User: What is the target?

Model: It is an acyl carrier protein from Clostridia, a small, acidic protein of the family that carries growing fatty acid chains.

User: Here is its sequence: MFEKIAKIIAEQLEIDDLSNIKPETSIMNDLEADSLDAVEIVMAIEDEFGIEISDEDAEQFKNIGDIARYVESRQA

The starting binder is this antibody Fv: VH: QVQLVQSGAEVKKPGSSVKVSCKASGYTFSYYVMNWVRQAPGQGLEWMGRVIVLFDLTDYAEKFKKRVTITADKSTSTAYMELSSLRSEDTAVYYCARLASRRDENSYWGQGTLVTVSS VL: EIVLTQSPDFQSVTPKEKVTITCSANSAISYVYWYQQKPDQSPKLWVHGTTNLASGVPSRFSGSGSGTDFTLTINSLEAEDAATYYCHHREGDTWTFGGGTKVEIK

The predicted pose of the binder on its target:
Amino acid sequence: MFEKIAKIIAEQLEIDDLSNIKPETSIMNDLEADSLDAVEIVMAIEDEFGIEISDEDAEQFKNIGDIARYVESRQA
Amino acid sequence: QVQLVQSGAEVKKPGSSVKVSCKASGYTFSYYVMNWVRQAPGQGLEWMGRVIVLFDLTDYAEKFKKRVTITADKSTSTAYMELSSLRSEDTAVYYCARLASRRDENSYWGQGTLVTVSS
Amino acid sequence: EIVLTQSPDFQSVTPKEKVTITCSANSAISYVYWYQQKPDQSPKLWVHGTTNLASGVPSRFSGSGSGTDFTLTINSLEAEDAATYYCHHREGDTWTFGGGTKVEIK
């Protein structure tokens, strides 16, 4: 799950050097995403996994690992 | 110092397959995306696909999706592109490349591999 | 899948005159990249992130645009600028190049 989420994030942010993409990595702080980037990343994850992520849940994500665990919990 | 060195030119018959190699040096191969781009004689550039080496994930252009397989071997720092069911229209120079992004202006291209498909 | 359409396919331009190359996407994209290719050479990055000149690119070049319409401009053409220019996008999981614009000296 982490690798699939990391791929989506790297695509949206145009990151080719994956050395800093880790479960503890913050999209906003470590990868310098802005709020529009964050919205686009969430939408891409929703589309890929066929889920809906509320704004409240999205605001709780601190790092990529949080997102991966959330998506795993929402899949049957 | 970054170098992408490709395998030599090949002559193939229609209906056969070709596998082109790309040996990387001068950087940590597993951390970067590797792209394959071809150019038919007198024609433009065509992106064929990529491998995300660290995760062993691939994405292919729709045009090639049914016929191309891109792989990577981390232990030899080598990427591969295999194209099957060759036709004369597949005659082209095939490049491996690290393409630039808004975050990294560097691009690195292999020397190119001419694949000629003729009866 | 995003399709990039370049225009014109070919231009022959008098030295010192302005060259304008356009790249149109079939749906909105955030950034475009320009590559320059001379005969028998691999492409070179020329502009990244729509507007940023790659290292060593002369200031007579500029990139601009947003949404679906992007432009590479040479404000005063020099002989060494004769080449083919490709736009490229790298958004999503499938990337593409435009068809190319060949620029020649008249």
């Amino acid at each position: 799950m982490f690798e699939k989420i990391a791929k989506i994030i790297a695509e949206q942010l145009e990151i080719d050097d994956l050395s800093n993409i880790k479960p503890e990595t913050s999209i906003m702080n470590d990868l310098e995403a802005d709020s529009l980037d964050a919205v686009e990343i969430v939408m891409a994850i929703e589309d890929e996994f066929g889920i809906e992520i509320s704004d409240e849940d999205a605001e709780q994500f601190k790092n990529i690992g949080d997102i991966a665990r959330y998506v795993e919990s929402r899949q049957a | 110092q970054v170098q992408l060195v490709q395998s030599g030119a090949e002559v193939k018959k229609p209906g056969s397959s070709v596998k082109v190699s790309c040996k990387a040096s001068g950087y940590t191969f597993s951390y970067y995306v590797m792209n394959w781009v071809r150019q038919a004689p007198g024609q433009g550039l065509e992106w064929m696909g990529r491998v995300i080496v660290l995760f062993d994930l691939t994405d292919y252009a729709e045009k090639f999706k049914k016929r191309v397989t891109i792989t990577a071997d981390k232990s030899t720092s080598t990427a591969y592109m295999e194209l099957s069911s060759l036709r004369s229209e597949d005659t082209a120079v095939y490049y491996c490349a690290r393409l630039a992004s808004r975050r990294d202006e560097n691009s690195y291209w292999g020397q190119g591999t001419l694949v000629t498909v003729s009866s | 899948e995003i399709v990039l359409t370049q225009s014109p396919d070919f231009q022959s331009v008098t030295p010192k005159e302005k060259v304008t190359i356009t790249c149109s996407a079939n749906s909105a994209i955030s950034y475009v990249y320009w590559y320059q290719q001379k005969p028998d050479q691999s492409p070179k990055l020329w502009v990244h992130g729509t507007t940023n000149l790659a290292s060593g690119v002369p200031s007579r070049f500029s990139g601009s645009g947003s949404g679906t319409d992007f432009t590479l401009t040479i404000n005063s053409l020099e002989a060494e600028d004769a080449a083919t220019y490709y736009c490229h996008h790298r958004e999503g999981d499938t990337w593409t190049f435009g068809g190319g614009t060949k620029v020649e000296i008249k």

Where does it sit?

Model: It covers the target's first helix and the following loop, where K7 and hydrophobic L18 lie among acidic E11, E14, D16 and D17. HC and LC mark the binder's heavy and light chains, each numbered sequentially. All structures and binding outcomes here are computed predictions, not measurements. Each variant is compared with its parent, the best design so far.

User: My colleague thinks HC D to Y at position 59 weakens binding. Is that true?

Model: No, predicted binding is comparable, and the parent stays. In CDR-H2, HC D59 forms a salt bridge with target K7 but lies near the like charge of target E11. Tyrosine instead hydrogen-bonds to that lysine and rests against it. Losing an attraction and a repulsion together may even out.

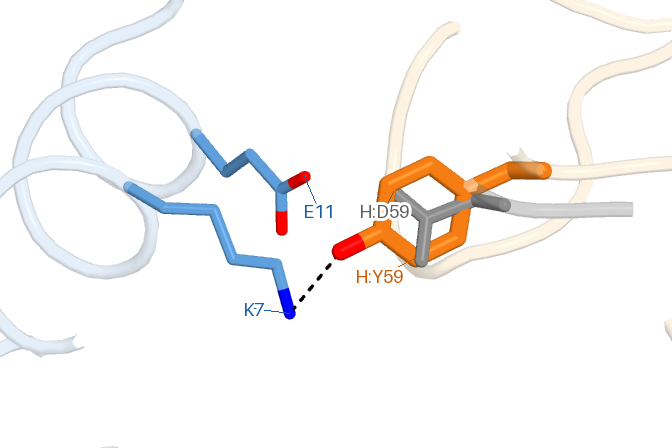
HC D to Y at position 59 beside target K7 and E11, with the old side chain gray, the new one orange and target residues blue. Throughout, dashed lines are the polar contacts of just the one model drawn; the text counts only contacts that most of the models share.

User: Would that swap plus HC F to N at position 55 compromise the hold?

Model: Yes, the predicted hold is weaker. HC F55 lies against target F2, E3, A6 and L18. The variant cannot be placed reliably, but since the position 59 swap alone is neutral, trading this ring for a small polar amide is the likely cost.

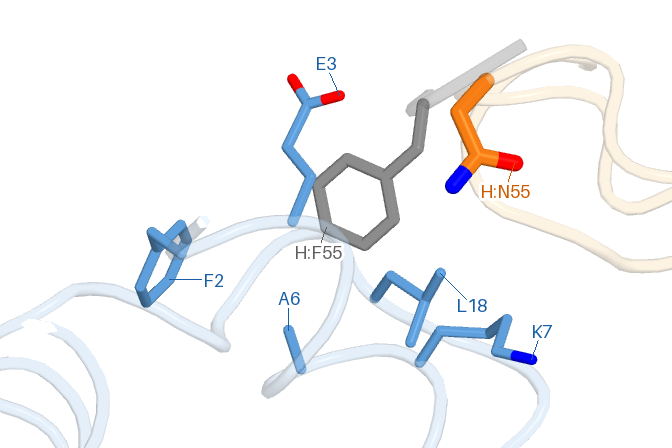
HC F to N at position 55, with target F2, E3, A6 and L18.

User: Is binding impaired by HC V to D at position 33?

Model: Yes, severely, the prediction says. HC V33 in CDR-H1 just grazes target D16. No dependable structure emerges for the variant, though a carboxylate so near an acidic loop would plausibly be repelled.

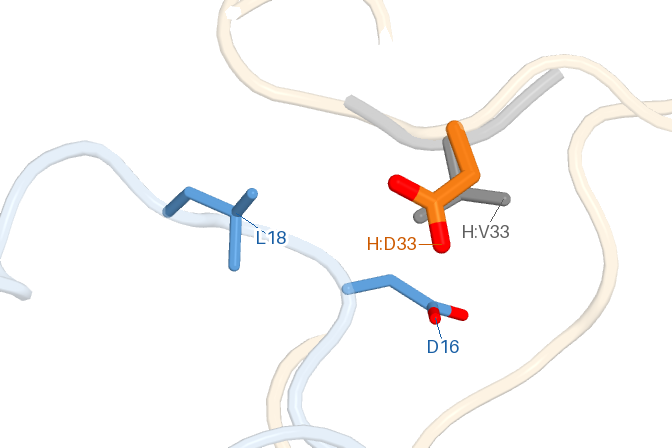
HC V to D at position 33, overlaid on the parent's pose near target D16 and L18.

User: Does HC L to F at position 54 bind more poorly, as my colleague suspects?

Model: Yes, predicted binding is far poorer. HC L54 makes a hydrophobic contact with target L18. The larger, rigid ring may not fit there, but the variant's placement is too uncertain to tell.

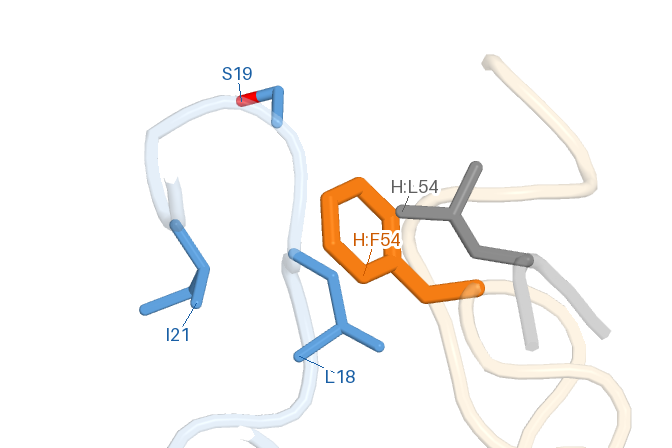
HC L to F at position 54, overlaid on the parent's pose near target L18, S19 and I21.

User: Would the hold suffer from HC Y to R at position 31, HC V to M at position 33 and LC E to D at position 91?

Model: Yes, it is expected to loosen. In the parent, HC Y31 touches target S19 and shares a backbone hydrogen bond with target L18, HC V33 skims target D16, and LC E91 sits near the like charge of target E14. With no trustworthy arrangement for the variant, no single swap can be blamed.

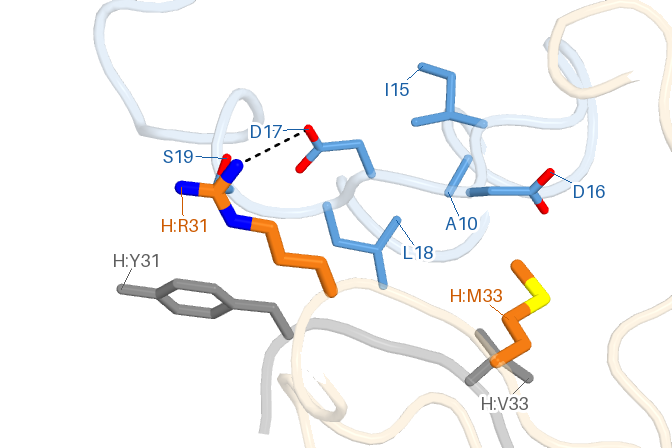
HC Y to R at position 31 and V to M at position 33, with target D16, D17, L18 and S19.

User: Do HC F to Y at position 55 and LC R to V at position 90 impair binding?

Model: Yes, computed binding falls sharply. LC R90 in CDR-L3 forms salt bridges with target E14 and D16, which valine cannot make, while tyrosine brings a hydroxyl to a largely hydrophobic contact. Either could hurt, and how the variant sits is unresolved.

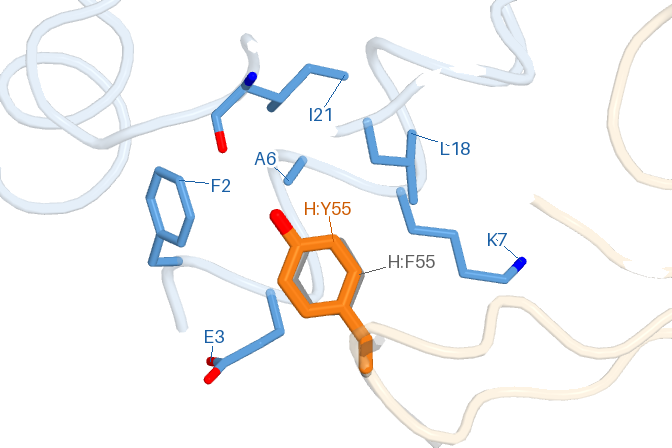
HC F to Y at position 55, with target F2, E3, A6 and L18.

User: My colleague expects poorer binding from HC Y to W at position 32 with LC R to I at position 90. Do you agree?

Model: Yes, it is predicted to be poorer. HC Y32 hydrogen-bonds to target D17. Tryptophan lacks its hydroxyl, and isoleucine lacks the charge of LC R90. Lost polar pairing is a reasonable inference, though there is no reliable structure to check.

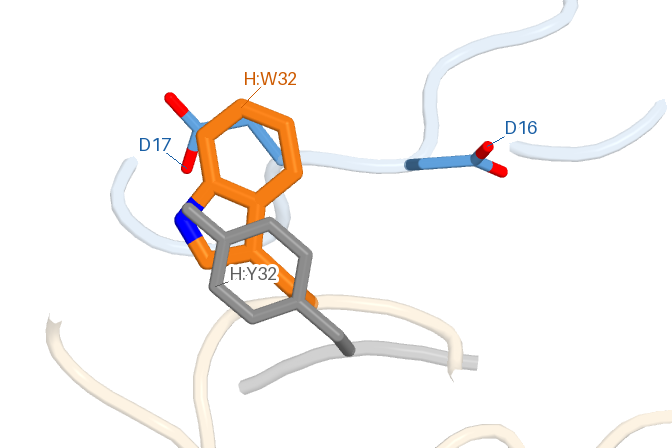
HC Y to W at position 32, with target D16 and D17.

User: Would HC I to F at position 52 likely compromise the hold?

Model: Unlikely; the predicted hold tightens greatly, and this variant becomes the parent. HC I52 in CDR-H2 reaches only target K7, whereas phenylalanine spans target K7, A10, E11 and L18. The ring seems to fill space between helix and loop. HC V33 also gains a backbone hydrogen bond with target D16 and contact with target L18, while HC F55 trades target F2 for K7.

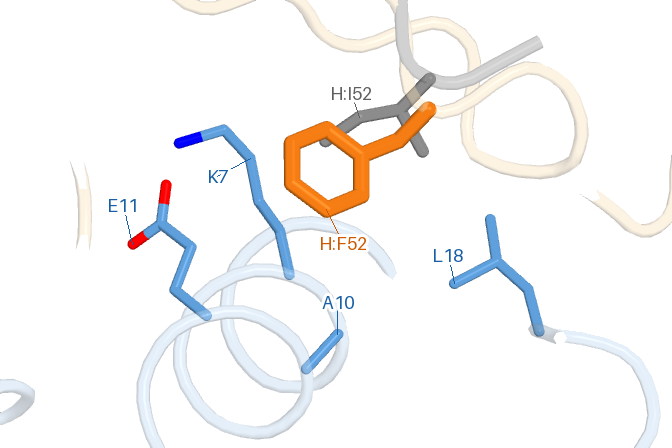
HC I to F at position 52, with target K7, A10, E11 and L18.

User: Is binding impaired by HC Y to F at position 31, HC R to Y at position 102 and LC R to K at position 90?

Model: Yes, modelled binding drops. HC F31 keeps tyrosine's contacts. In CDR-H3, however, HC Y102 only brushes target E14, losing arginine's backbone hydrogen bond there and its salt bridge with target D37. LC K90 still pairs with target D16 but lets go of E14. The lost arginines are the likelier causes, though neither is isolated.

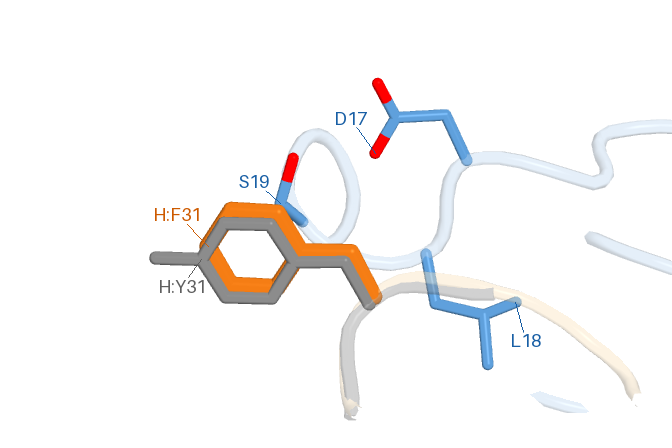
HC Y to F at position 31, with target D17, L18 and S19.

User: Is my colleague correct that LC G to R at position 92 with LC D to K at position 93 binds more poorly?

Model: No, it is predicted to bind more strongly, and both swaps join the parent. The old CDR-L3 residues hardly reach target E11. LC R92 forms a salt bridge with it, as HC R50 loses its own, and also lies against target Q12 and A44. LC K93 touches target E11 and pairs with E48. Long, positive side chains appear to suit this acidic patch, with the credit belonging to the pair.

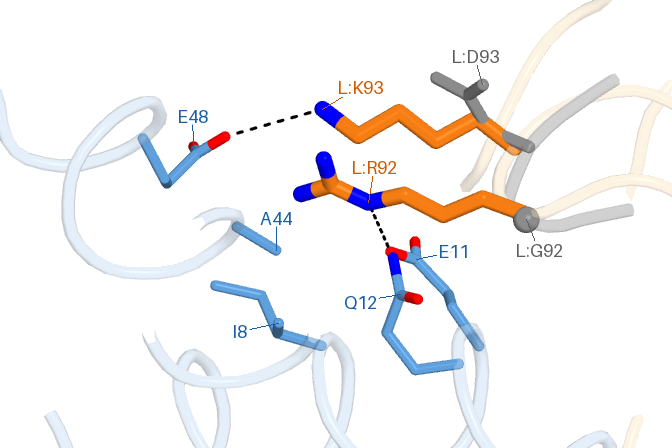
LC G to R at position 92 and D to K at position 93, with target E11, Q12, A44 and E48.

User: Would HC F to R at position 55 with HC S to N at position 101 loosen the hold?

Model: Yes, a much looser hold is predicted. HC F55 now covers target E3, A6, K7, L18 and I21, while HC S101 only skims target E14 and D16. The variant has no clear placement, but a charge replacing that well-packed ring is the more plausible problem.

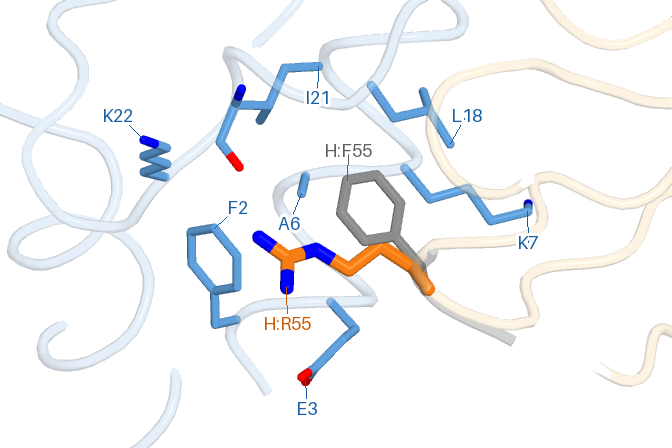
HC F to R at position 55, overlaid on the parent's pose near target E3, A6, K7, L18 and I21.

User: Does LC Y to S at position 31 impair binding?

Model: Yes, computed binding is weaker. LC Y31 in CDR-L1 has no consistent target contact, and serine scarcely reaches target E14. Elsewhere, HC F52 loses target A10 while HC R50 regains target E11, among other shifts. These mixed changes do not clearly explain the result.

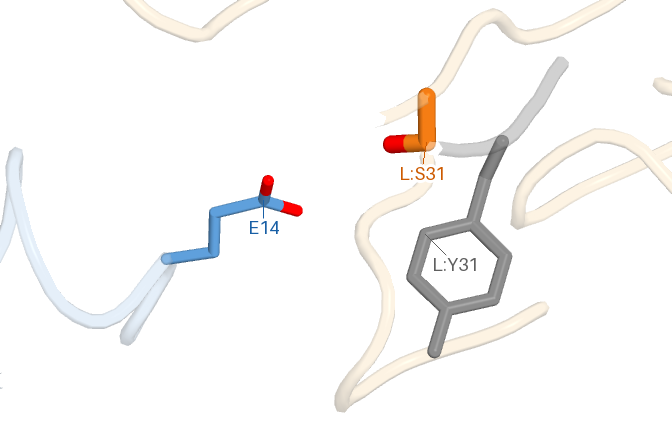
LC Y to S at position 31, with target E14.

User: My colleague thinks HC Y to D at position 31 with HC F to I at position 52 weakens binding. Does it?

Model: Yes, the prediction agrees. HC D31 keeps the contacts with target L18 and S19 but puts negative charge near target D17. HC I52 touches target K7 and L18 without reaching A10 or E11. Undoing the earlier phenylalanine gain probably contributes.

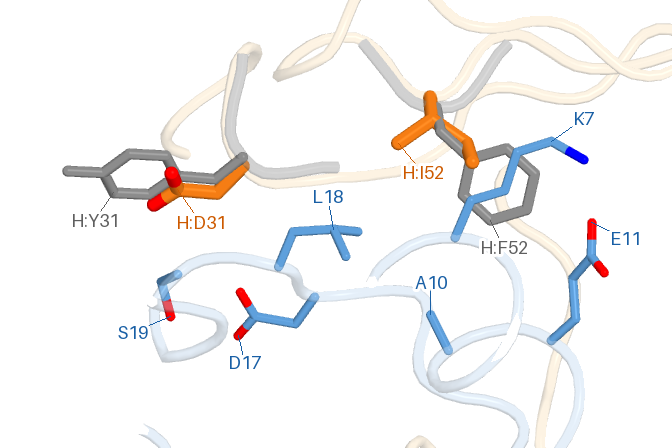
HC Y to D at position 31 and F to I at position 52, with target K7, A10, E11, D17 and L18.

User: Would HC Y to R at position 32 and HC L to Y at position 57 compromise the hold?

Model: Yes, the modelled hold is far weaker. HC R32 replaces a hydrogen bond to target D17 with a salt bridge. But where HC L57 lies along target E3, K4 and K7, tyrosine keeps only K7, and HC F52 loses target A10 and E11. The lost packing seems to outweigh the new charge pair.

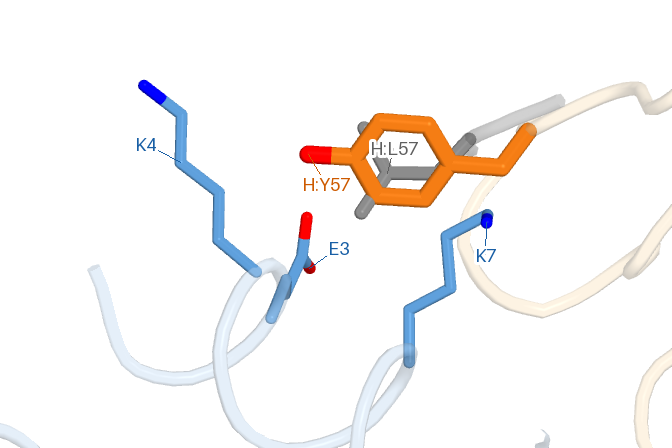
HC L to Y at position 57, with target E3, K4 and K7.

User: Is binding impaired by HC L to T at position 57 alone?

Model: Yes, a large loss is predicted. Threonine retains target K7 but gives up E3 and K4. It is probably too short and polar to cover the hydrocarbon stems of those charged residues as leucine does.

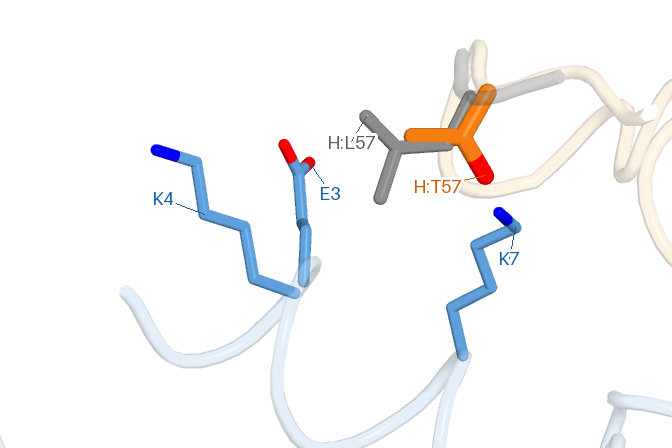
HC L to T at position 57, with target E3, K4 and K7.

User: Take HC R to F at position 102, LC R to N at position 90 and LC R to Q at position 92. Is binding poorer, as my colleague believes?

Model: Yes, it is expected to be much poorer. HC F102 still touches target E14, but LC N90 and Q92 make no lasting contact, forfeiting salt bridges with target D16 and E11. Hydrogen bonds from HC Y32 and V33 to the target loop also disappear. Removing so much positive charge opposite an acidic surface is the likely cause.

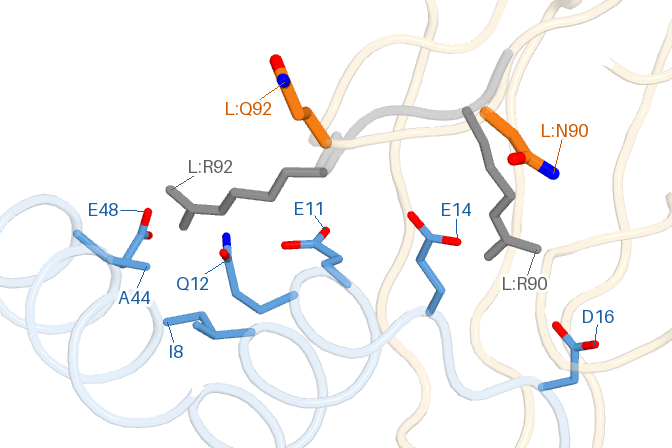
LC R to Q at position 92 and R to N at position 90, with target E11, Q12, E14 and D16.

User: Would HC L to M at position 57 weaken the hold?

Model: Yes, the computed hold weakens. Methionine meets target E3, K4 and K7 just as leucine does, so the contacts offer no explanation. Its greater flexibility might carry a cost.

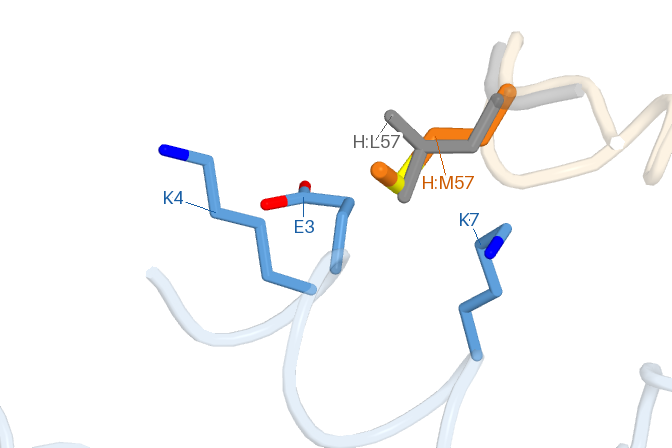
HC L to M at position 57, with target E3, K4 and K7.

User: Is binding impaired by HC Y to D at position 31, HC V to I at position 53 and LC W to A at position 95?

Model: Not at all; predicted binding is enhanced, and all three swaps are kept. HC D31 preserves the backbone hydrogen bond with target L18 and contact with S19, despite its charge near target D17. HC I53 only grazes target L18, as valine does, and LC A95 drops tryptophan's faint contact with target D16. None of this accounts for the gain or singles out a swap.

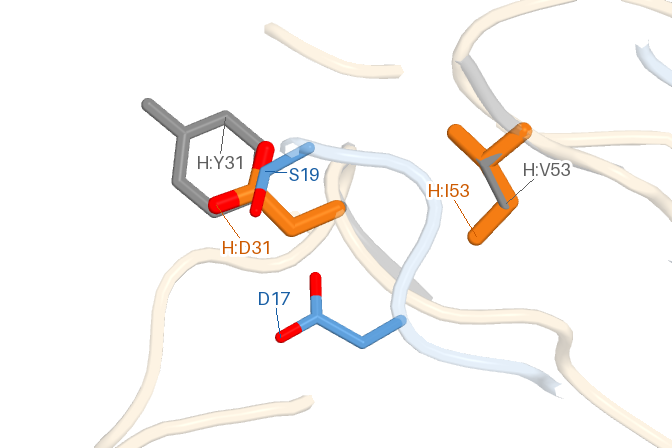
HC Y to D at position 31 and V to I at position 53, with target D17 and S19.

User: Which design is best overall?

Model: That variant, which is predicted to bind far better than the start and has a confidently modelled interface. It carries HC D31, F52 and I53 with LC R92, K93 and A95.

Its sequence is: VH: QVQLVQSGAEVKKPGSSVKVSCKASGYTFSDYVMNWVRQAPGQGLEWMGRVFILFDLTDYAEKFKKRVTITADKSTSTAYMELSSLRSEDTAVYYCARLASRRDENSYWGQGTLVTVSS VL: EIVLTQSPDFQSVTPKEKVTITCSANSAISYVYWYQQKPDQSPKLWVHGTTNLASGVPSRFSGSGSGTDFTLTINSLEAEDAATYYCHHRERKTATFGGGTKVEIK

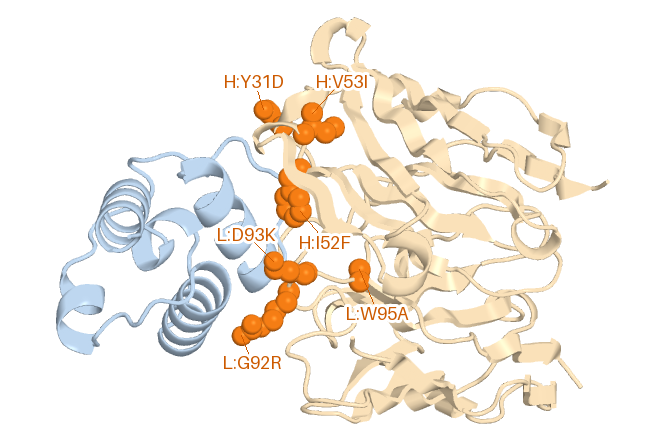
The whole final complex, with the target pale blue, the binder pale orange and side chains that differ from the start as orange spheres.

User: What does this target want from a binder?

Model: The predictions favor a closely fitted hydrophobic CDR-H2 over the target's first helix and L18: phenylalanine at HC 52 and 55, and leucine at HC 54 and 57. HC F52 is the clearest single gain. Alongside, HC D31 and V33 hold the target loop through backbone hydrogen bonds, and HC Y32 bonds to target D17.

Around that core, they favor positive side chains facing the target's acids. In the final design, LC R90 pairs with target D16, LC K93 with target E48, HC R50 with target E11, HC R102 with target D37 and HC R103 with target E32. LC R92 arrives in a favorable pair but shows no steady contact in the final model, so its role is less certain.

They argue against stripping those positive charges, placing an acid at HC 33, putting polar or charged residues at HC 55, or replacing either leucine, even with phenylalanine at HC 54 or methionine at HC 57. They also favor keeping LC Y31, whose swap to serine costs predicted binding even when it makes little direct contact.